# Designing a minibinder against a Sphingomonas Rap1a domain protein

The target is a Rap1a immunity protein domain-containing protein from Sphingomonas.

Target sequence: MWIALALIQAVSAPLPAGVEDDLTCLAIIAATANKAPPQEQSGLQGGFMYFMGRIDHAAPGFDYPAHLVRLIDDAEGNTKIQAARPRCVAKLREISGSLAKWGEHLQKRNQK

Starting binder: GESFREEILRNFRRIFRNALRIMLRILEEYPEDDPEDLEEYFAFFAGEEGPEFREFFSRFLRRMYRFMRENFGPEELEEFLLSD

Predicted structure:
């Protein structure tokens, strides 16, 4: 019984809830961060760390490169990434005050 | 030229490396054995984002700190952070 359930879970187990959505937001940040104005870089960096923190909490040991390649190479991957953009931006706006304060604090430390 | 996949992975690596640099700057002020000082950083932001954001970000920082302690000496960490 338990061996058959373990094999089924190992072969077909989905990612924990929200991980695919958060990974998509990481992909959006990675695709656009180097093109963003300098004043937005700290917020995008903070958003990157935020989404990674959520994934790391839900799926410890998550293989980011392997799953990014999987997402990008999926026939619907680019569509999924672009469709997720409004949700990712809304989440970043929701936490933007904290990200901006965090970014400013870290910039001051890097100057010393 | 560089494919879309290669660009995404290169940018991901660069942003991740910047996250490690940020962690090093934070940890210069907070000794490795005192996680309460990291909570002081998060208390600075707690009034705006609530405990869920603070919990996830704190877990990420602690795990990145542990990862760096377990896998890098100072020279190896410097080489990793300087690579592009």

All structures and binding changes described here are computed predictions, unconfirmed by measurement.

## Helices 1 and 3 and the target's central surface

The first variant is A19S+F56Y. Binder A19 rests on target M49, and binder F56 on target R54 and H57. The predicted binding verdict is favorable, and this variant becomes the template, the design on which further replacements are made. S19 hydrogen-bonds to target Q45, while Y56 extends its packing to target Y50 and G53. Either could explain the gain.

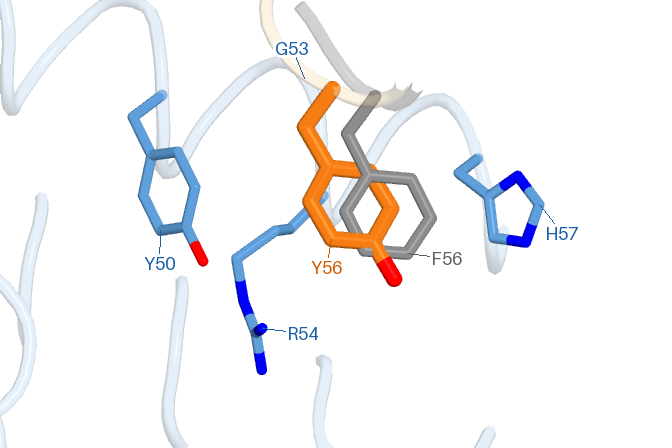
F56Y beside target Y50, G53, R54 and H57, with the old side chain gray, the new one orange and target residues blue. Throughout, dashed lines are the polar contacts of just the one model drawn; a bond that most other predictions lack is treated as absent in the text.

In I26V+E52F, I26 only grazes target W102, but E52 hydrogen-bonds to target Y50 and forms salt bridges with target R54 and K91. Predicted recognition of the target is poorer, so the template stays. V26 makes little contact, and F52 lies on target G53 and H57, probably a poor exchange for a polar network.

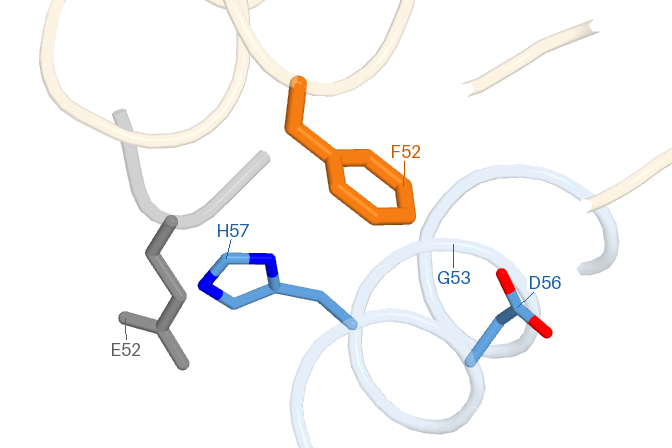
E52F near target G53, D56 and H57, with the old binder laid onto the new pose.

## Helix 1 and the patch around target L68

I8S+F12E+F45S replaces three hydrophobic residues. I8 packs against target A31 and I72, F12 against target F48, M52, Y64 and L68, and F45 against target W102 and H105. Benchmarked against the template, the variant ranks far lower for predicted binding. No reliable pose emerges, plausibly because polar side chains cannot cover these nonpolar surfaces.

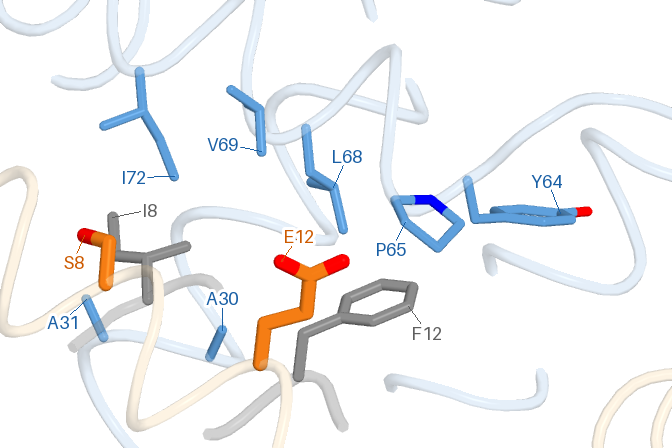
F12E and I8S near target A31, Y64, L68 and I72.

I8D+S19W+R25L alters the same I8 contact, along with the hydrogen bonds from S19 to target Q45 and from R25 to target N110. After these replacements, the binder is expected to show a large loss in affinity. The model cannot place it with confidence. A charge on a hydrophobic patch and a bulky ring in a small site are both suspects.

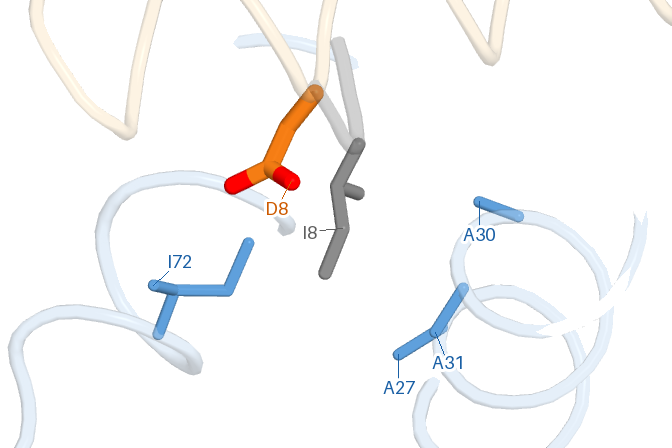
I8D near target A27, A30, A31 and I72.

I8M+F12W+E29I keeps positions 8 and 12 hydrophobic and changes E29, which forms a salt bridge with target R109. Once these are made, the modelled interaction is severely undermined. M8 reaches additional target alanines, but W12 trades target M52 for P65, and I29 packs without a salt bridge. Shape and charge pairing may matter more than added bulk.

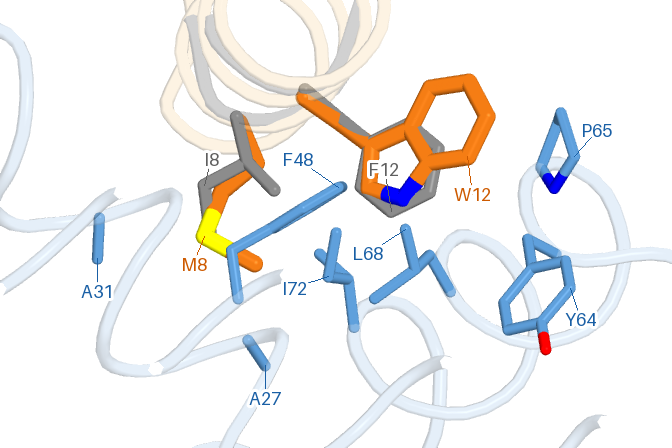
F12W and I8M among target A27, A31, F48, Y64, P65, L68 and I72.

In I15L+R25S+E48D, I15 packs on target F48, R25 bonds to target N110, and E48 pairs with target K101. The combination has a neutral influence on predicted binding and is not kept. L15 preserves the packing, S25 makes a backbone hydrogen bond with target R109, and D48 has no lasting contact. The two lost polar links appear dispensable here.

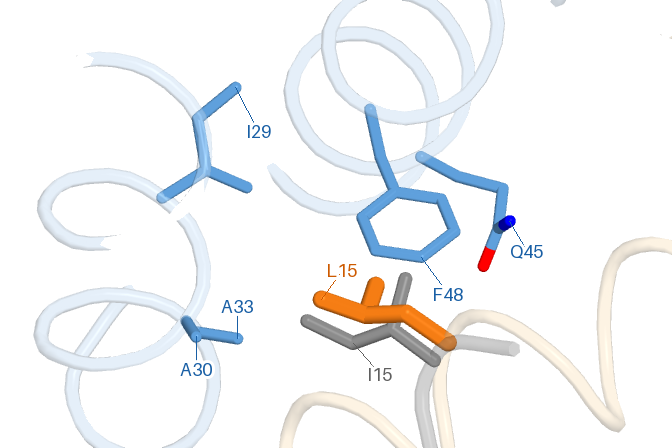
I15L beside target I29, A30, A33, Q45 and F48.

I8V+R63E shortens the side chain on target A31 and I72 and reverses a charge paired with target D56. The computed verdict is unfavorable. V8 keeps its partners, but E63 loses contact and the binder shifts. Repulsion from target D56 is a likely contributor.

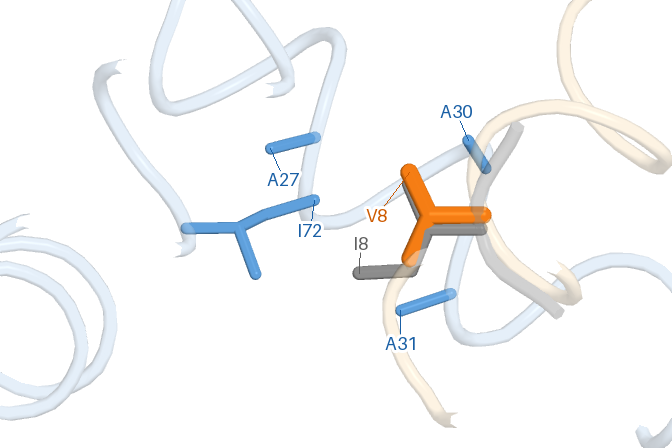
I8V beside target A27, A30, A31 and I72.

## Around target M49 and W102, and the flanking contacts

R25E+F57L changes the partner of target N110 and a ring that touches target G46, M49, Y50 and W102. Predicted recognition is poorer. E25 makes a backbone hydrogen bond with target R109, while L57 retains only target M49, suggesting that leucine fills this site incompletely.

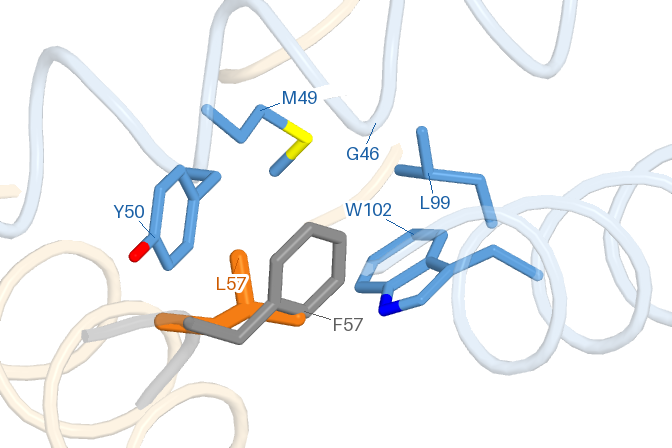
F57L among target G46, M49, Y50, L99 and W102.

In R5L+F45N, R5 packs on target V69 and I72 and pairs with target D73, while F45 lies on target W102 and H105. The variant ranks below the template for predicted binding. L5 keeps the packing without the salt bridge, and N45 loses target W102. Either loss could be responsible.

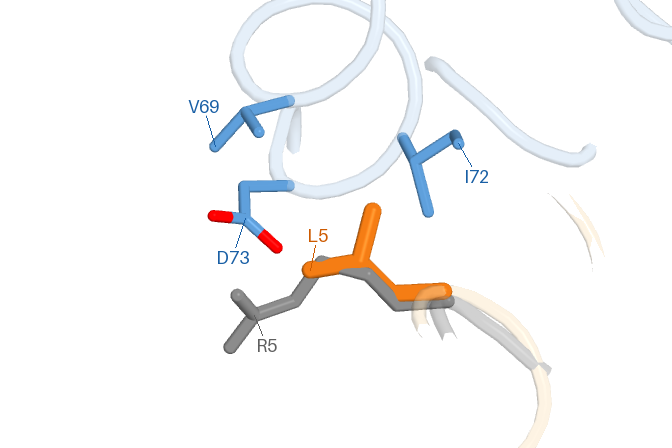
R5L beside target V69, I72 and D73.

N18Q+F45L+R59S revisits F45, together with N18, which brushes target Q45, and R59, which rests on target H57. The expected affinity is about level with the template, which is retained. Q18 packs on target Q45 and S59 largely lets go. Unlike asparagine, L45 still covers target W102, so a nonpolar side chain may suffice there.

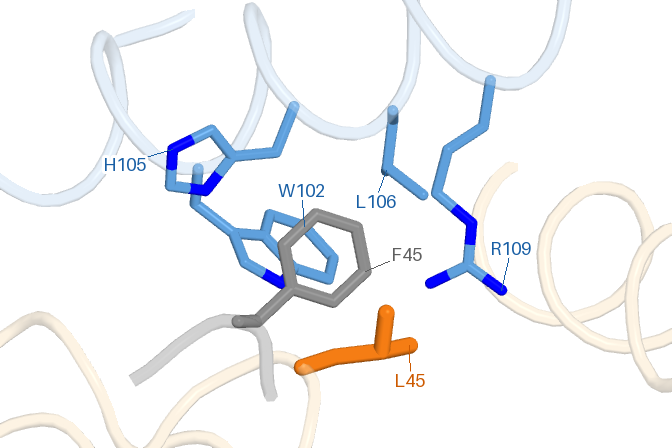
F45L beside target W102, H105, L106 and R109.

I22Y+E52L replaces I22, nestled among target Q45, M49, W102 and L106, and the salt-bridging E52. The modelled interaction is greatly weakened. Y22 holds only target M49, and L52 scarcely reaches target R54. The ring probably fits poorly, and the polar network at position 52 is lost again.

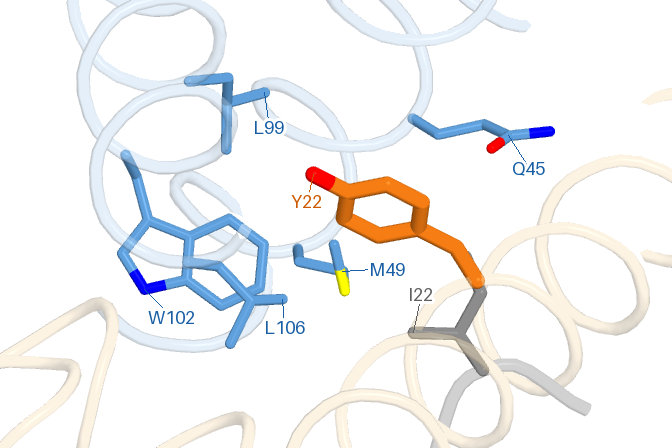
I22Y among target Q45, M49, L99, W102 and L106.

R10K+F57M+R63N changes R10, which has no stable target contact, F57 in its site by target M49, and R63, the partner of target D56. The combination favors predicted binding and becomes the template. K10 stays uninvolved, and N63 hydrogen-bonds to target D56. M57 keeps target M49, Y50 and W102, perhaps because its unbranched chain reaches where leucine cannot. The contributions cannot be separated.

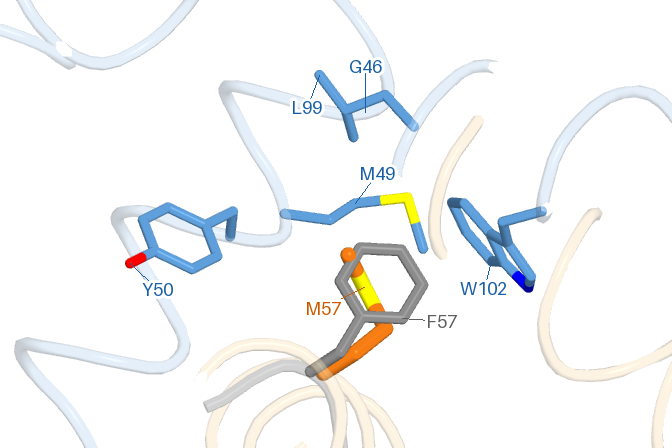
F57M among target G46, M49, Y50, L99 and W102.

In N11T+F12Y, N11 hydrogen-bonds to target N34 and the backbone of target A30, while F12 occupies its hydrophobic patch. The predicted verdict is strongly unfavorable. T11 loses the backbone bond, and Y12, like tryptophan earlier, loses target M52. The patch may not accommodate anything larger than phenylalanine, though N11T could share the blame.

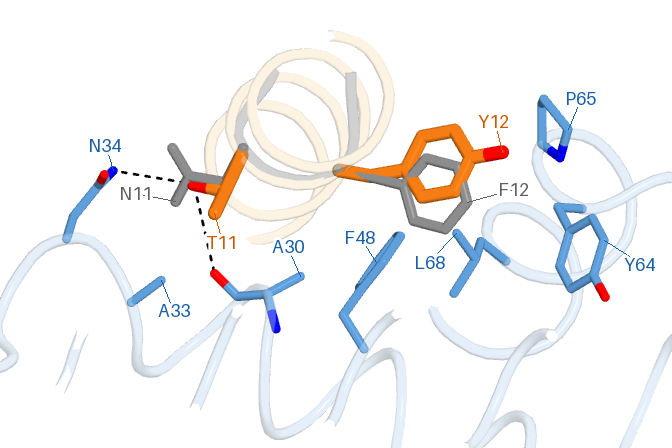
F12Y and N11T near target A30, N34, F48, Y64 and L68.

## The binder's loop and the edges of the interface

E49V+R59Y changes E49, a loop residue with no persistent contact, and R59, which lies on target D56 and H57. Predicted recognition is better, and both replacements enter the template. V49 packs on target S98, its neighbor G50 gains a backbone hydrogen bond to that serine, and Y59 rests on target H57. A better-seated loop may account for the gain.

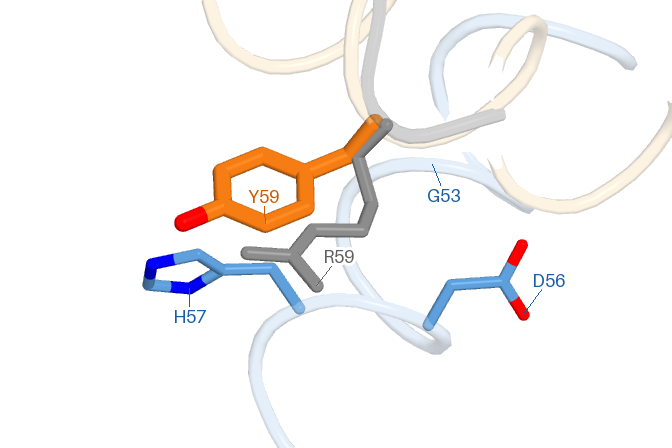
R59Y beside target G53, D56 and H57.

In E48G+S83Q, E48 now hydrogen-bonds to target H105, whereas S83 has no steady partner. The variant ranks lower than the template for computed binding. Q83 finds no partner either. G48 makes a backbone hydrogen bond with target K101, but the bond from G50 to target S98 disappears. Glycine may loosen the loop.

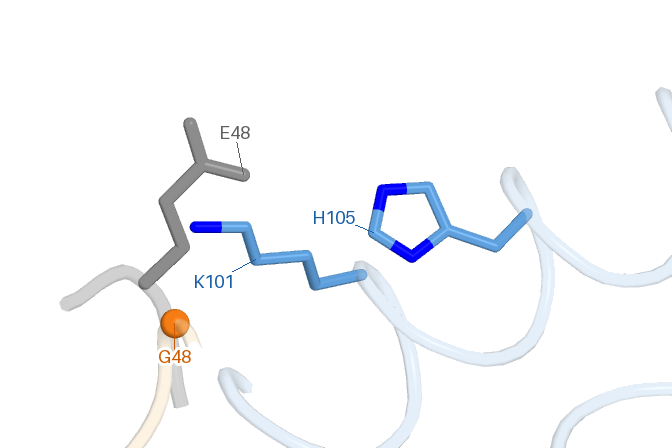
E48G near target K101 and H105.

F4R+S83Q pairs the same terminal replacement with a change to F4, which packs on target I72, N78 and I81. The binder is expected to gain affinity, and the variant becomes the template. R4 only skims target N78 and Q82, and Q83 remains uninvolved, so the contacts do not explain this result. It does point to E48G as the likelier cause of the preceding loss.

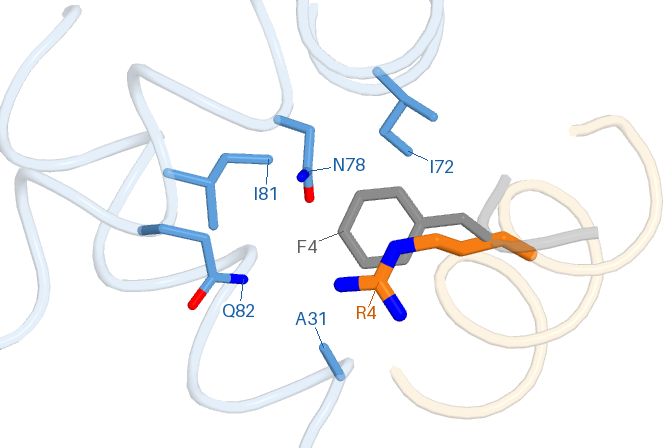
F4R near target A31, I72, N78, I81 and Q82.

## Target Q45, W102 and their neighbors

I22H+M57L changes two residues that both pack on target M49 and W102. The predicted interaction is badly undermined. No trustworthy pose remains to inspect, but a polar ring at position 22 and a shorter reach at position 57 could each disrupt this hydrophobic cluster.

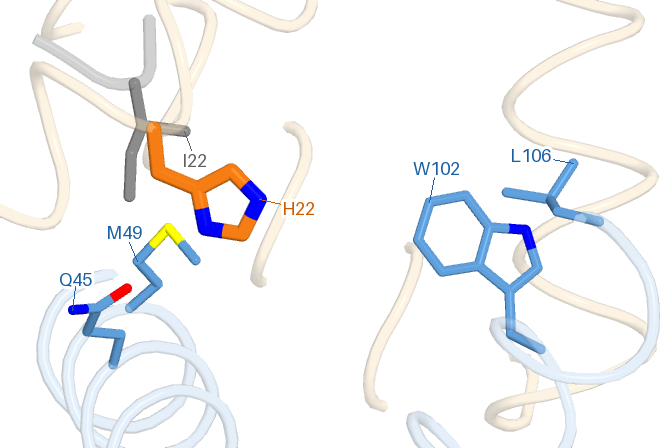
I22H near target Q45, M49, W102 and L106.

In I15L+E48G, I15 packs on target F48, while E48 is now only marginally in contact with target K101. The pair disfavors predicted binding. L15 adds packing on target A30 and Q45, and G48 again bonds to target K101 through the backbone. Since I15L appeared in a neutral variant and E48G in a weaker one, glycine is the likelier cause.

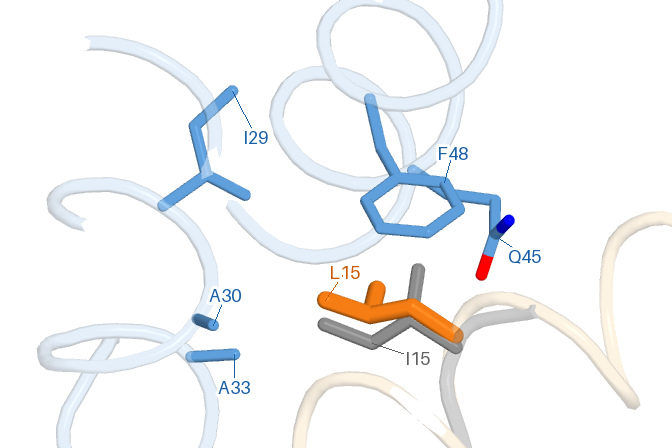
I15L beside target I29, A30, A33, Q45 and F48.

I22L+F44M swaps I22, among target Q45, M49, W102 and L106, for its isomer, and replaces a ring lying on target H105. The computed verdict is unfavorable, and the template stands. L22 loses target Q45, as does binder N18, and M44 makes no lasting contact. Both isoleucine's branching and the ring's flat face may matter.

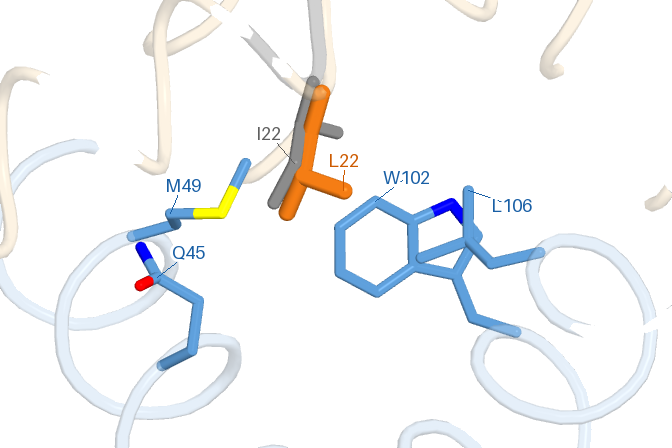
I22L among target Q45, M49, W102 and L106.

## The resulting complex

The best design is the F4R+S83Q variant, which carries F4R+R10K+A19S+E49V+F56Y+F57M+R59Y+R63N+S83Q relative to the start. Its predicted binding is far better than the starting binder's, and its interface is modelled with confidence.

Final binder: GESRREEILKNFRRIFRNSLRIMLRILEEYPEDDPEDLEEYFAFFAGEVGPEFREYMSYFLRNMYRFMRENFGPEELEEFLLQD

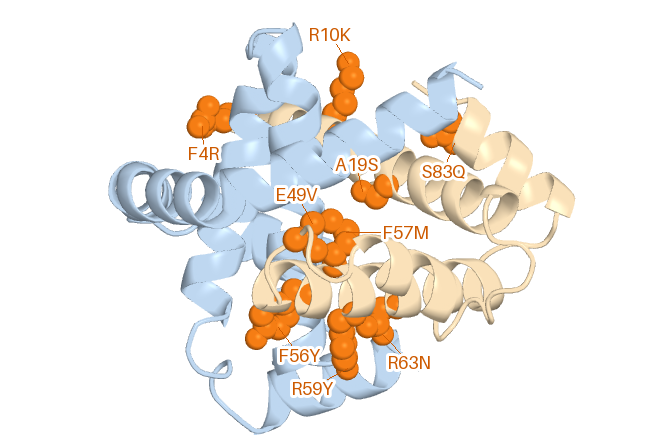
The final complex, with the target pale blue, the binder pale orange and side chains that differ from the start as orange spheres.

## What this target wants from a binder

Because replacements are tested in groups, preferences at single positions are inferences. The predictions favor two closely fitted hydrophobic clusters. In one, binder I8 covers target A31 and I72, while F12 sits among target F48, M52, Y64 and L68. In the other, binder I22 and M57 meet target M49 and W102, supported by phenylalanine, or possibly leucine, at position 45 and by F44 on target H105. Every variant that replaces I8, F12 or I22 is predicted to bind less well, even when the change is conservative.

Around these clusters, the predictions favor matched polar partners: binder R5 for target D73, N11 for the target A30 backbone, a small S19 for target Q45, E29 for target R109, E52 for target Y50, R54 and K91, and N63 for target D56. The improved variants also place binder tyrosines 56 and 59 against target H57, and binder V49 against target S98.

They disfavor polar residues at binder positions 8, 12, 22 and 45, larger rings at 12, hydrophobic residues at 52, leucine at 57, glycine at 48 and a negative charge facing target D56.